The target was an SCP domain-containing protein from Pentapetalae, possibly a single domain of it.

Target sequence: MVWDANVAAYAQNYANERRGDCNLVHSSGGPYGENLAKGSGDFTGTAAVNSWVGEKASYDHNSNTCAQGAVCGHYTQVVWRNSVKLGCARVQCTNNGWWFVICSYSPRGNYVGQSPY

Starting nanobody, numbered sequentially along the chain: QVQLQESGGGVVGPGGSLRLACAFSGRDINDYDLAWFRQTPGEERDFVAAIAAFDGYISYGDFVEGRFTITRDNAKNTVNLQMNFLKPEDTADYYCAAVPSYDGGRNLFYWGQGTQVTVSS

Structure prediction before any mutation:
Amino acid sequence: MVWDANVAAYAQNYANERRGDCNLVHSSGGPYGENLAKGSGDFTGTAAVNSWVGEKASYDHNSNTCAQGAVCGHYTQVVWRNSVKLGCARVQCTNNGWWFVICSYSPRGNYVGQSPY
Amino acid sequence: QVQLQESGGGVVGPGGSLRLACAFSGRDINDYDLAWFRQTPGEERDFVAAIAAFDGYISYGDFVEGRFTITRDNAKNTVNLQMNFLKPEDTADYYCAAVPSYDGGRNLFYWGQGTQVTVSS
């Protein structure tokens, strides 16, 4: 997976849009896959990625299912085989001082009926 | 809140055709991946077909073997499944499903009530 300036610009523009409220609301109309996270203190991009990848513990690849009541879609997007371009942004929110992190993926992953690998 | 309503199920002879329709409401259909699943009593739901938001990417379950075609009409808030060359093993309840395009595992699918398809031998 390779960093892409256009994907990163999309992520940066959306992060700037969210600075005012820090809500974990996905962008609309975009062509990319998208992972969101936020946290207080020194919430780093690495902390966001660790949170997303941690969902692996709930994911069963053989059946392509997520444990009941769990969320796996951030992990499956991170490891999505066909997503080859990446761009991320991190901004500090003006309303509460938290950090908002977005990564965007091209092509998108998480297509219904497909396995990430 | 997303609501889904299927129609078009019925009884047909082997080799016949049916067209299923699903009405989507409550949210902007453009933000959703749309799909069809089917279920026989006592079995898990089987993936039939899906059509993605935005890029329109289409996937089919292996058993479809080119016999079904999924389409979406965002202007009419519908997703359709054209079913051709039907076999007795296609007999099932067929469910329309929707999921937000970004995170297929974040929320469970929104489901319709189902429509019965019966292929009599």

All structures and effects described here were computed, not measured, and may not reflect real binding.

## Step 1: Ser101 and Arg106

Computationally, the binder carrying p.Ser101Thr and p.Arg106Ser in CDR3 bound far less favorably than the starting design. The backbone of Ser101 had hydrogen-bonded to target Arg108, while Arg106 only grazed target Gly73. The variant could not be placed reliably on the target, so its contacts offered no explanation. The starting sequence remained the working design.

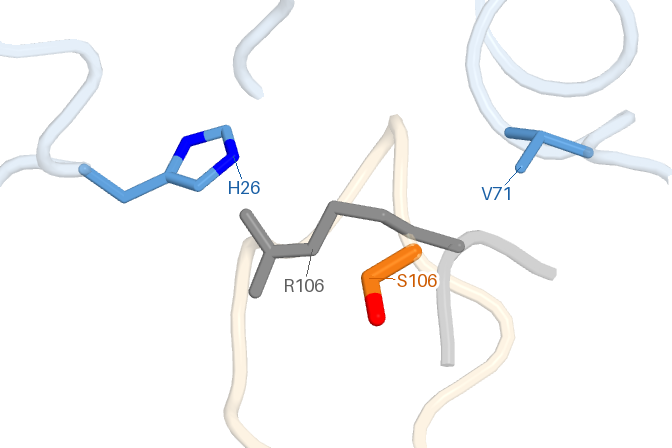
The p.Arg106Ser site near target His26 and Val71, with the old side chain gray, the new one orange and target residues blue. Each close-up shows one of several predicted models, with close polar atoms joined by dashes; the text counts only contacts that most of the models share.

## Step 2: Gly104 and Gly105

There was reason to expect that p.Gly104Asn and p.Gly105Phe made binding stronger. These CDR3 glycines had only brushed the target, at Asn110, Val71 and Gly73. Asn104 now hydrogen-bonded to target His26 and His74 and paired backbones with Gly73, while Phe105 rested against Val71. An amide and an aromatic ring probably put underused surface to work, and the pair entered the working design.

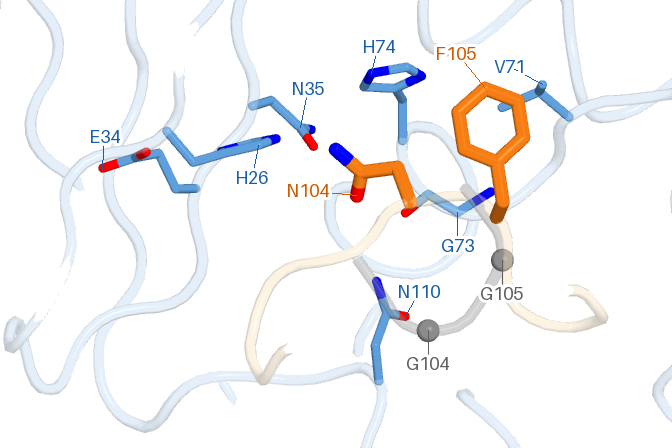
p.Gly104Asn and p.Gly105Phe by target His26, Val71, Gly73 and His74, with the old binder overlaid on the new pose.

## Step 3: Tyr57 and Arg106

When p.Tyr57Ile and p.Arg106Tyr were introduced, predicted binding was essentially unchanged. In CDR2, Ile57 still lay against target Tyr111 but could not make tyrosine's hydrogen bond to Gln114. Arg106 had contacted target Gly73, Asn110 and the Gln114 backbone, whereas Tyr106 settled on Cys72 and Gly73. Nonpolar contact may have offset the lost hydrogen bonds. Neither substitution was adopted here.

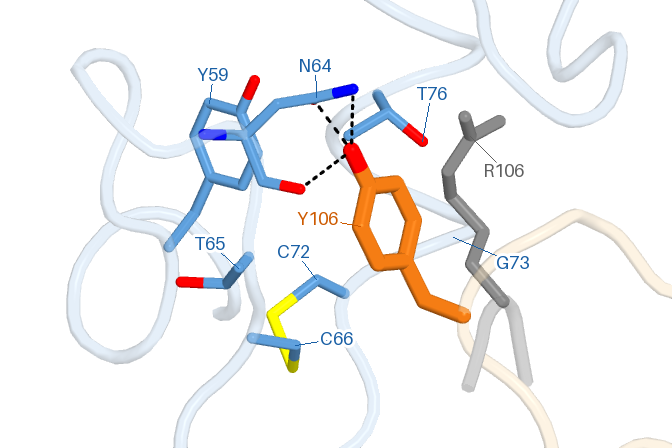
p.Arg106Tyr among target Asn64, Cys72, Gly73 and Thr76.

## Step 4: Asp31 and Asp55

Compared with the working design, p.Asp31Pro and p.Asp55Gly produced looser modelled binding. CDR1 position 31 stayed at the fringe, near target Ser28. In CDR2, Asp55 had both touched and hydrogen-bonded to target Tyr111, and glycine did neither. Binder Phe54 also left target Gly29. These losses plausibly outweighed a new bond from binder Asn104 to target Asn35, and the pair was dropped.

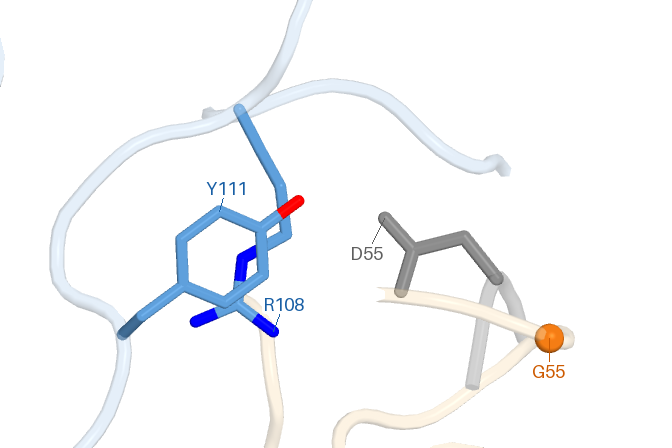
p.Asp55Gly beside target Arg108 and Tyr111.

## Step 5: Tyr57 and Tyr102

In this binder, p.Tyr57Ile and p.Tyr102Gly boosted predicted binding. Ile57 again kept contact with target Tyr111 without bonding to Gln114. Tyr102 had engaged target His26 and the Ser27 backbone, whereas Gly102 bonded through its own backbone to Asn110. Binder Ser101 now held target Arg108 by its side chain instead of its backbone.

Glycine's flexibility may have let CDR3 reseat, since in this model Asn104 lay on target Asn110 and Val112 while Arg106 reached His26. Both substitutions joined the working design.

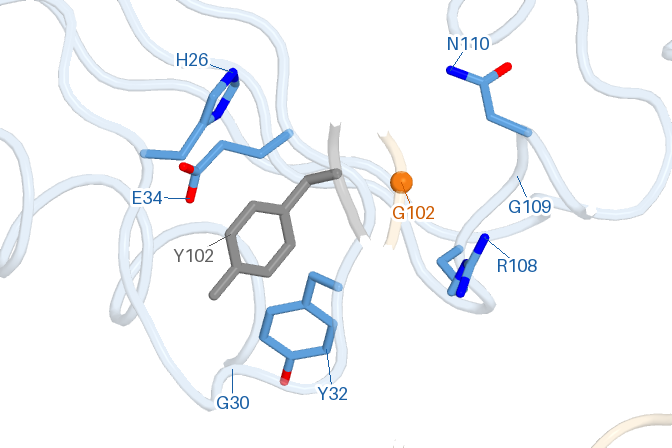
p.Tyr102Gly near target His26, Arg108, Gly109 and Asn110.

## Step 6: Ala53 and Ser101

With p.Ala53Gly and p.Ser101Ala, the binder was predicted to underperform the working design by a wide margin. CDR2 position 53 only skimmed target Arg108 either way, but Ala101 lacked the hydroxyl that had bonded to it. Binder Gly102 and Asn104 lost target Asn110, and Phe105 lost Cys72. Although Asn104 found other partners, the serine appeared to help seat the loop. The pair was discarded.

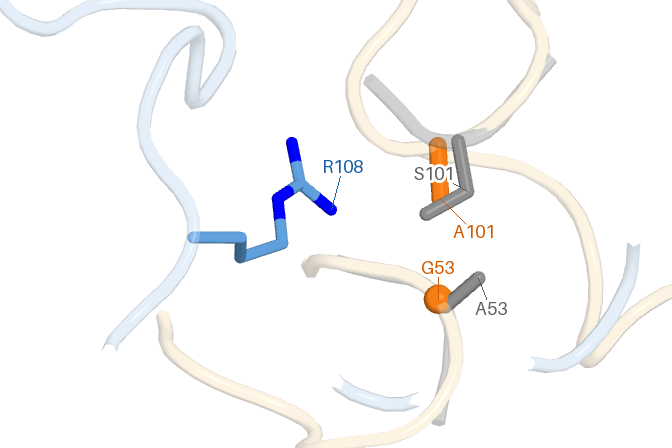
p.Ser101Ala and p.Ala53Gly around target Arg108.

## Step 7: Ala53 and Phe105

The binder carrying p.Ala53Gly and p.Phe105Asp bound less favorably in the model than the working design. Position 53 remained marginal. Phe105 had covered target Asn64, Cys72 and Thr76 and paired backbones with Cys72 and Gly73. Asp105 bonded to those same backbones but leaned on Val71 instead. A small charged group was probably a poor replacement for a ring on this uncharged patch, and neither change was kept.

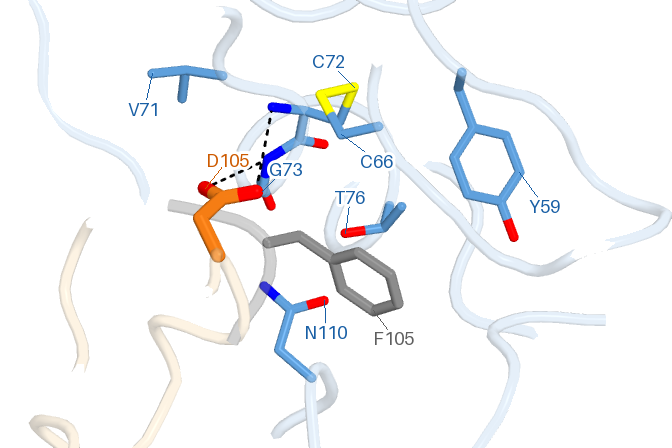
p.Phe105Asp near target Val71, Cys72, Gly73 and Thr76.

## Step 8: Ile57 and Asn104

p.Ile57Tyr and p.Asn104Ile were expected to make binding much weaker. The restored Tyr57 touched target Tyr111, as isoleucine had. Ile104 kept target Asn110 but exchanged Val112 for Trp80 and Tyr111, and binder Ser101 lost its bond to Arg108. A branched, nonpolar residue may have displaced the loop, though its effect was not isolated. The working design stood.

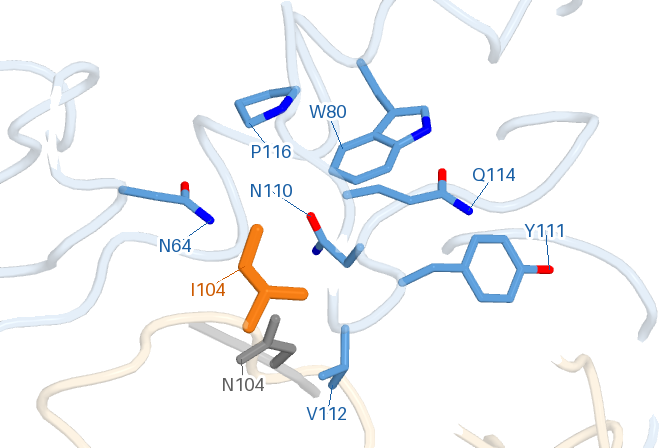
p.Asn104Ile among target Trp80, Asn110, Tyr111 and Val112.

## Step 9: Asp55 and Arg106

When p.Asp55Leu and p.Arg106Pro were introduced, predicted binding was greatly weakened. Asp55 had bonded to target Tyr111, while Arg106 had lain on Gly73 and bonded to His26, Asn35 and the Glu34 backbone. No dependable pose emerged, but neither new side chain could form hydrogen bonds, and proline also restricts a loop's shape. Both were set aside.

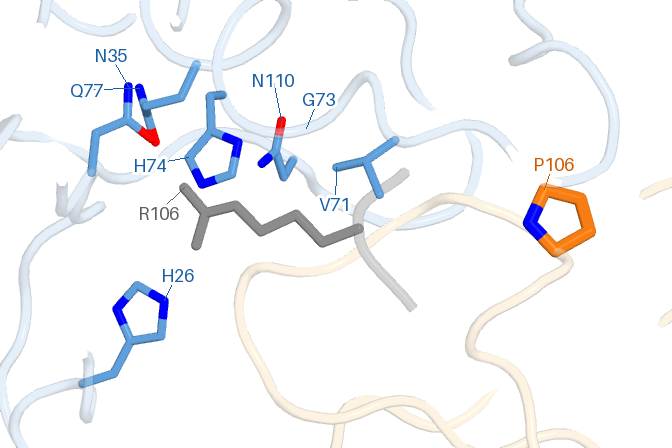
p.Arg106Pro near target His26, Asn35 and Gly73, with the variant overlaid on the earlier pose.

## Step 10: Asp33 and Asn104

p.Asp33Glu and p.Asn104Tyr produced much looser computed binding than the working design. In CDR1, Glu33 preserved the salt bridge to target Arg108 and also reached Tyr111 and Val112. Tyr104 kept target Val112 but traded Asn110 for Tyr111. The contacts did not explain so large a decline, though two bigger side chains may have crowded the same stretch. Neither was retained.

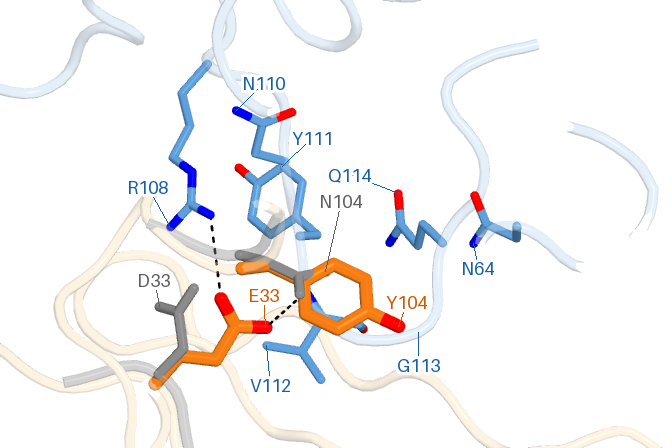
p.Asn104Tyr and p.Asp33Glu along target Arg108, Asn110, Tyr111 and Val112.

## Step 11: Ala52 and Ser59

In CDR2, p.Ala52Gly and p.Ser59Ala sharply reduced predicted binding. Without its methyl group, position 52 scarcely reached target Tyr111, and without its hydroxyl, position 59 no longer bonded to target Gln114. Each small trim apparently loosened the fit along this target loop, so the original residues stayed.

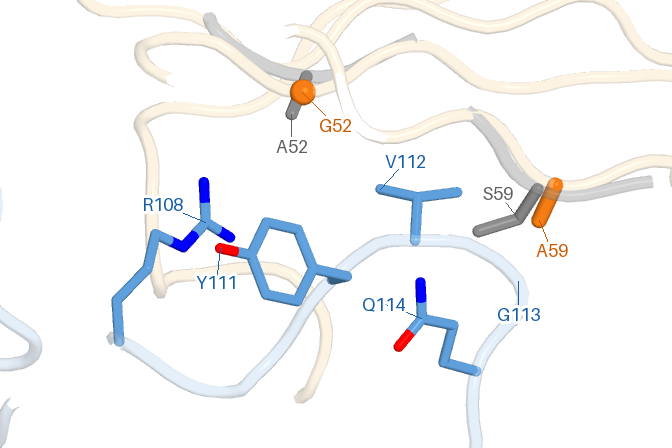
p.Ser59Ala and p.Ala52Gly beside target Tyr111, Val112, Gly113 and Gln114.

## Step 12: Ser59 and Phe109

Assessed with p.Ser59Leu and p.Phe109Leu, the binder fell far short of the working design in predicted binding. Ser59 had bonded to target Gln114, and CDR3 Phe109 had pressed against target Val112. The variant's placement was too uncertain to interpret, although leucine offered neither a hydroxyl nor a flat ring. The pair was not kept.

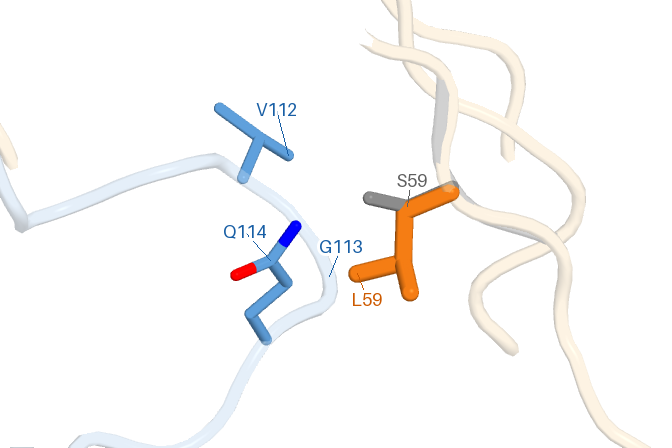
p.Ser59Leu near target Val112, Gly113 and Gln114, with the variant superimposed on the earlier pose.

## Step 13: Ser101 and Phe105

Computationally, the binder carrying p.Ser101Leu and p.Phe105Tyr bound less favorably than the working design. Leu101 touched target Arg108 without hydrogen-bonding to it. Tyr105 left phenylalanine's patch for target Val71, and the backbone of binder Gly102 switched from target Asn110 to His26. CDR3 seemed to have slipped, through either change or both, and neither was adopted.

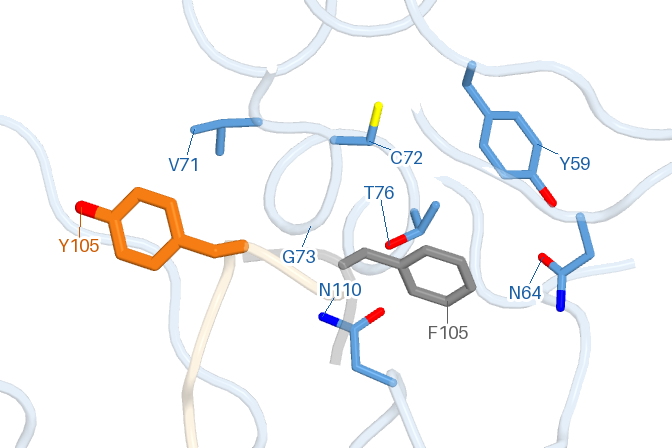
p.Phe105Tyr near target Asn64, Val71, Cys72 and Thr76.

## Step 14: Ser101 and Phe105

There was reason to expect that p.Ser101Gly and p.Phe105Asn made binding far weaker. Gly101 hardly met target Arg108, and Asn105 held no consistent contact. The binder shifted, with Gly102 and Asn104 releasing target Asn110 and Asn104 turning to His26 and Glu34. Removing hydroxyl and ring together probably cost CDR3 its footing. The working design was unchanged.

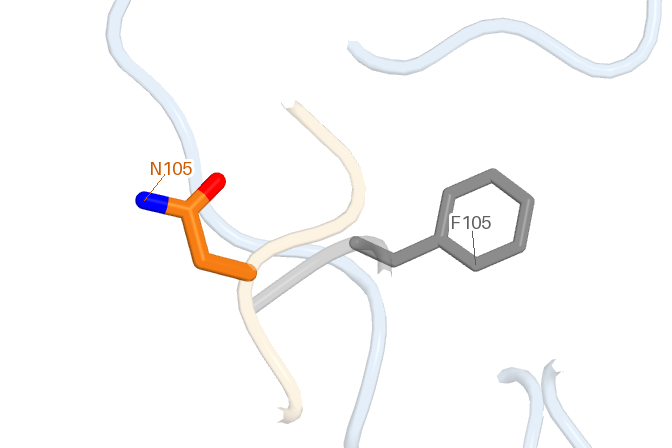
p.Phe105Asn, with the old binder overlaid on the new pose and no target residue close enough to draw.

## Step 15: Ser101 and Arg106

Introducing p.Ser101Leu and p.Arg106Gly weakened modelled binding. Leu101 again lay against target Arg108 without a hydrogen bond. Gly106 merely grazed target Val71, giving up arginine's reach to His26, Glu34 and Asn35. A new bond from binder Asn104 to the target's Asn110 backbone apparently did not compensate, and the pair was dropped.

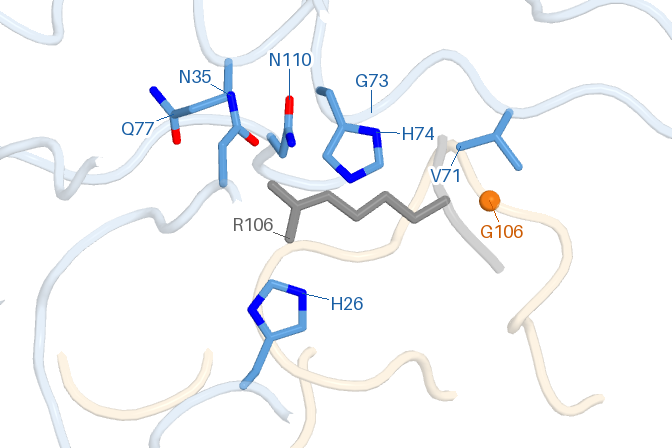
p.Arg106Gly near target His26, Asn35, Val71 and Gly73.

## Step 16: Ala50 and Arg106

Against the working design, p.Ala50Ile and p.Arg106Gln gave far looser predicted binding. CDR2 Ala50 had sat against target Val112, where isoleucine may have been too bulky, and glutamine had less reach than arginine toward target His26 and Asn35. With no trustworthy pose, both explanations remained conjecture. Neither substitution went forward.

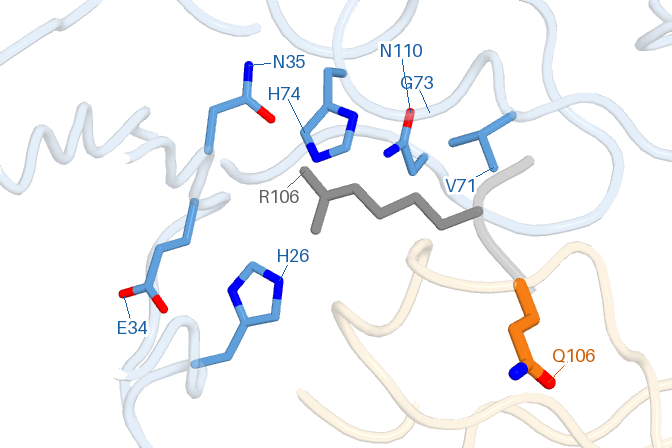
p.Arg106Gln near target His26, Glu34 and Asn35, with the variant overlaid on the earlier pose.

## Step 17: Leu34 and Ser101

In this binder, p.Leu34Met and p.Ser101Ala reduced predicted binding. CDR1 position 34 made no lasting target contact before or after, while Ala101 again lost the bond to target Arg108. That made the missing hydroxyl the likelier cause, though an effect of methionine within the nanobody could not be excluded. Both were discarded.

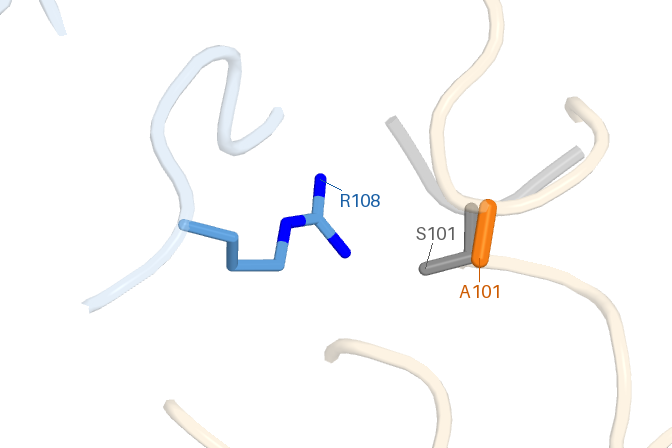
p.Ser101Ala beside target Arg108.

## Step 18: Asn104 and Phe105

With p.Asn104Tyr and p.Phe105Tyr, the binder was predicted to underperform the working design. Tyr104 kept target Val112 but lost Asn110. Tyr105 this time stayed on phenylalanine's patch, adding hydrogen bonds to target Asn64 and the Gln114 backbone while losing the backbone pairing with Gly73. These mixed changes did not clearly explain the decline. Neither tyrosine was retained.

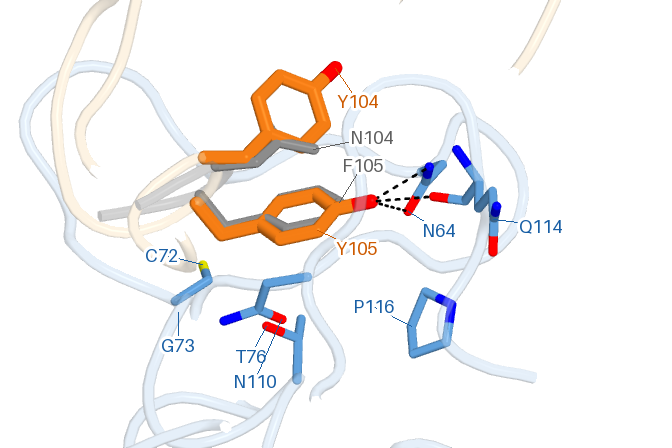
p.Phe105Tyr and p.Asn104Tyr near target Asn64, Cys72, Thr76, Asn110 and Gln114.

## Step 19: Asp33 and Asn104

Computationally, the binder carrying p.Asp33Arg and p.Asn104Ser bound far less favorably than the working design. Asp33 had formed the salt bridge with target Arg108, and Asn104 had lain on target Asn110 and Val112. No convincing pose was found, but placing one positive charge opposite another plausibly caused repulsion. The pair was not adopted.

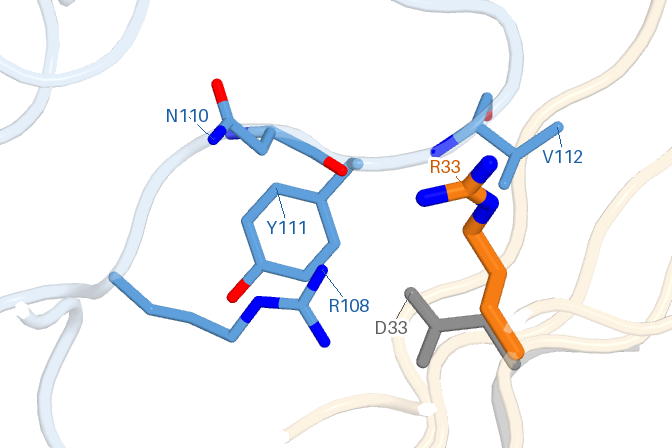
p.Asp33Arg near target Arg108, Tyr111 and Val112, with the variant superimposed on the earlier pose.

## The resulting design

The best design came from step 5 and carried p.Tyr57Ile, p.Tyr102Gly, p.Gly104Asn and p.Gly105Phe. It was predicted to bind far better than the starting nanobody, with moderate confidence in its interface.

Final sequence: QVQLQESGGGVVGPGGSLRLACAFSGRDINDYDLAWFRQTPGEERDFVAAIAAFDGIISYGDFVEGRFTITRDNAKNTVNLQMNFLKPEDTADYYCAAVPSGDNFRNLFYWGQGTQVTVSS

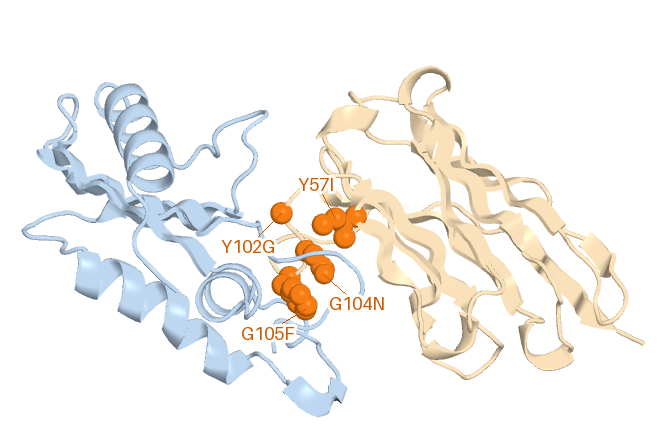
The whole final complex, with the target pale blue, the binder pale orange and side chains that differ from the start as orange spheres.

Because substitutions came in pairs, preferences at single positions remained inferences. The predictions favored a close fit along the target loop from Arg108 to Gln114. Target Arg108 was best met by a short acid at binder position 33 and serine at 101. Target Tyr111 suited binder Ala52, Asp55 and a hydrophobic residue at 57, and target Gln114 suited the hydroxyl of Ser59. Target Val112 was enclosed by framework Phe37 and Phe47, the small Ala50 and Phe109.

In CDR3, the predictions favored flexible glycine at 102 and compact asparagine at 104, both against target Asn110. They also favored phenylalanine at 105, over target Asn64, Cys72 and Thr76, and a large side chain at 106, where arginine reached target His26, Glu34 and Asn35 and tyrosine was tolerated in an earlier design. They argued against positive charge facing target Arg108, removing either serine hydroxyl, trimming the residues on target Tyr111, adding bulk at binder positions 33, 50 or 104, and shrinking 105 or 106.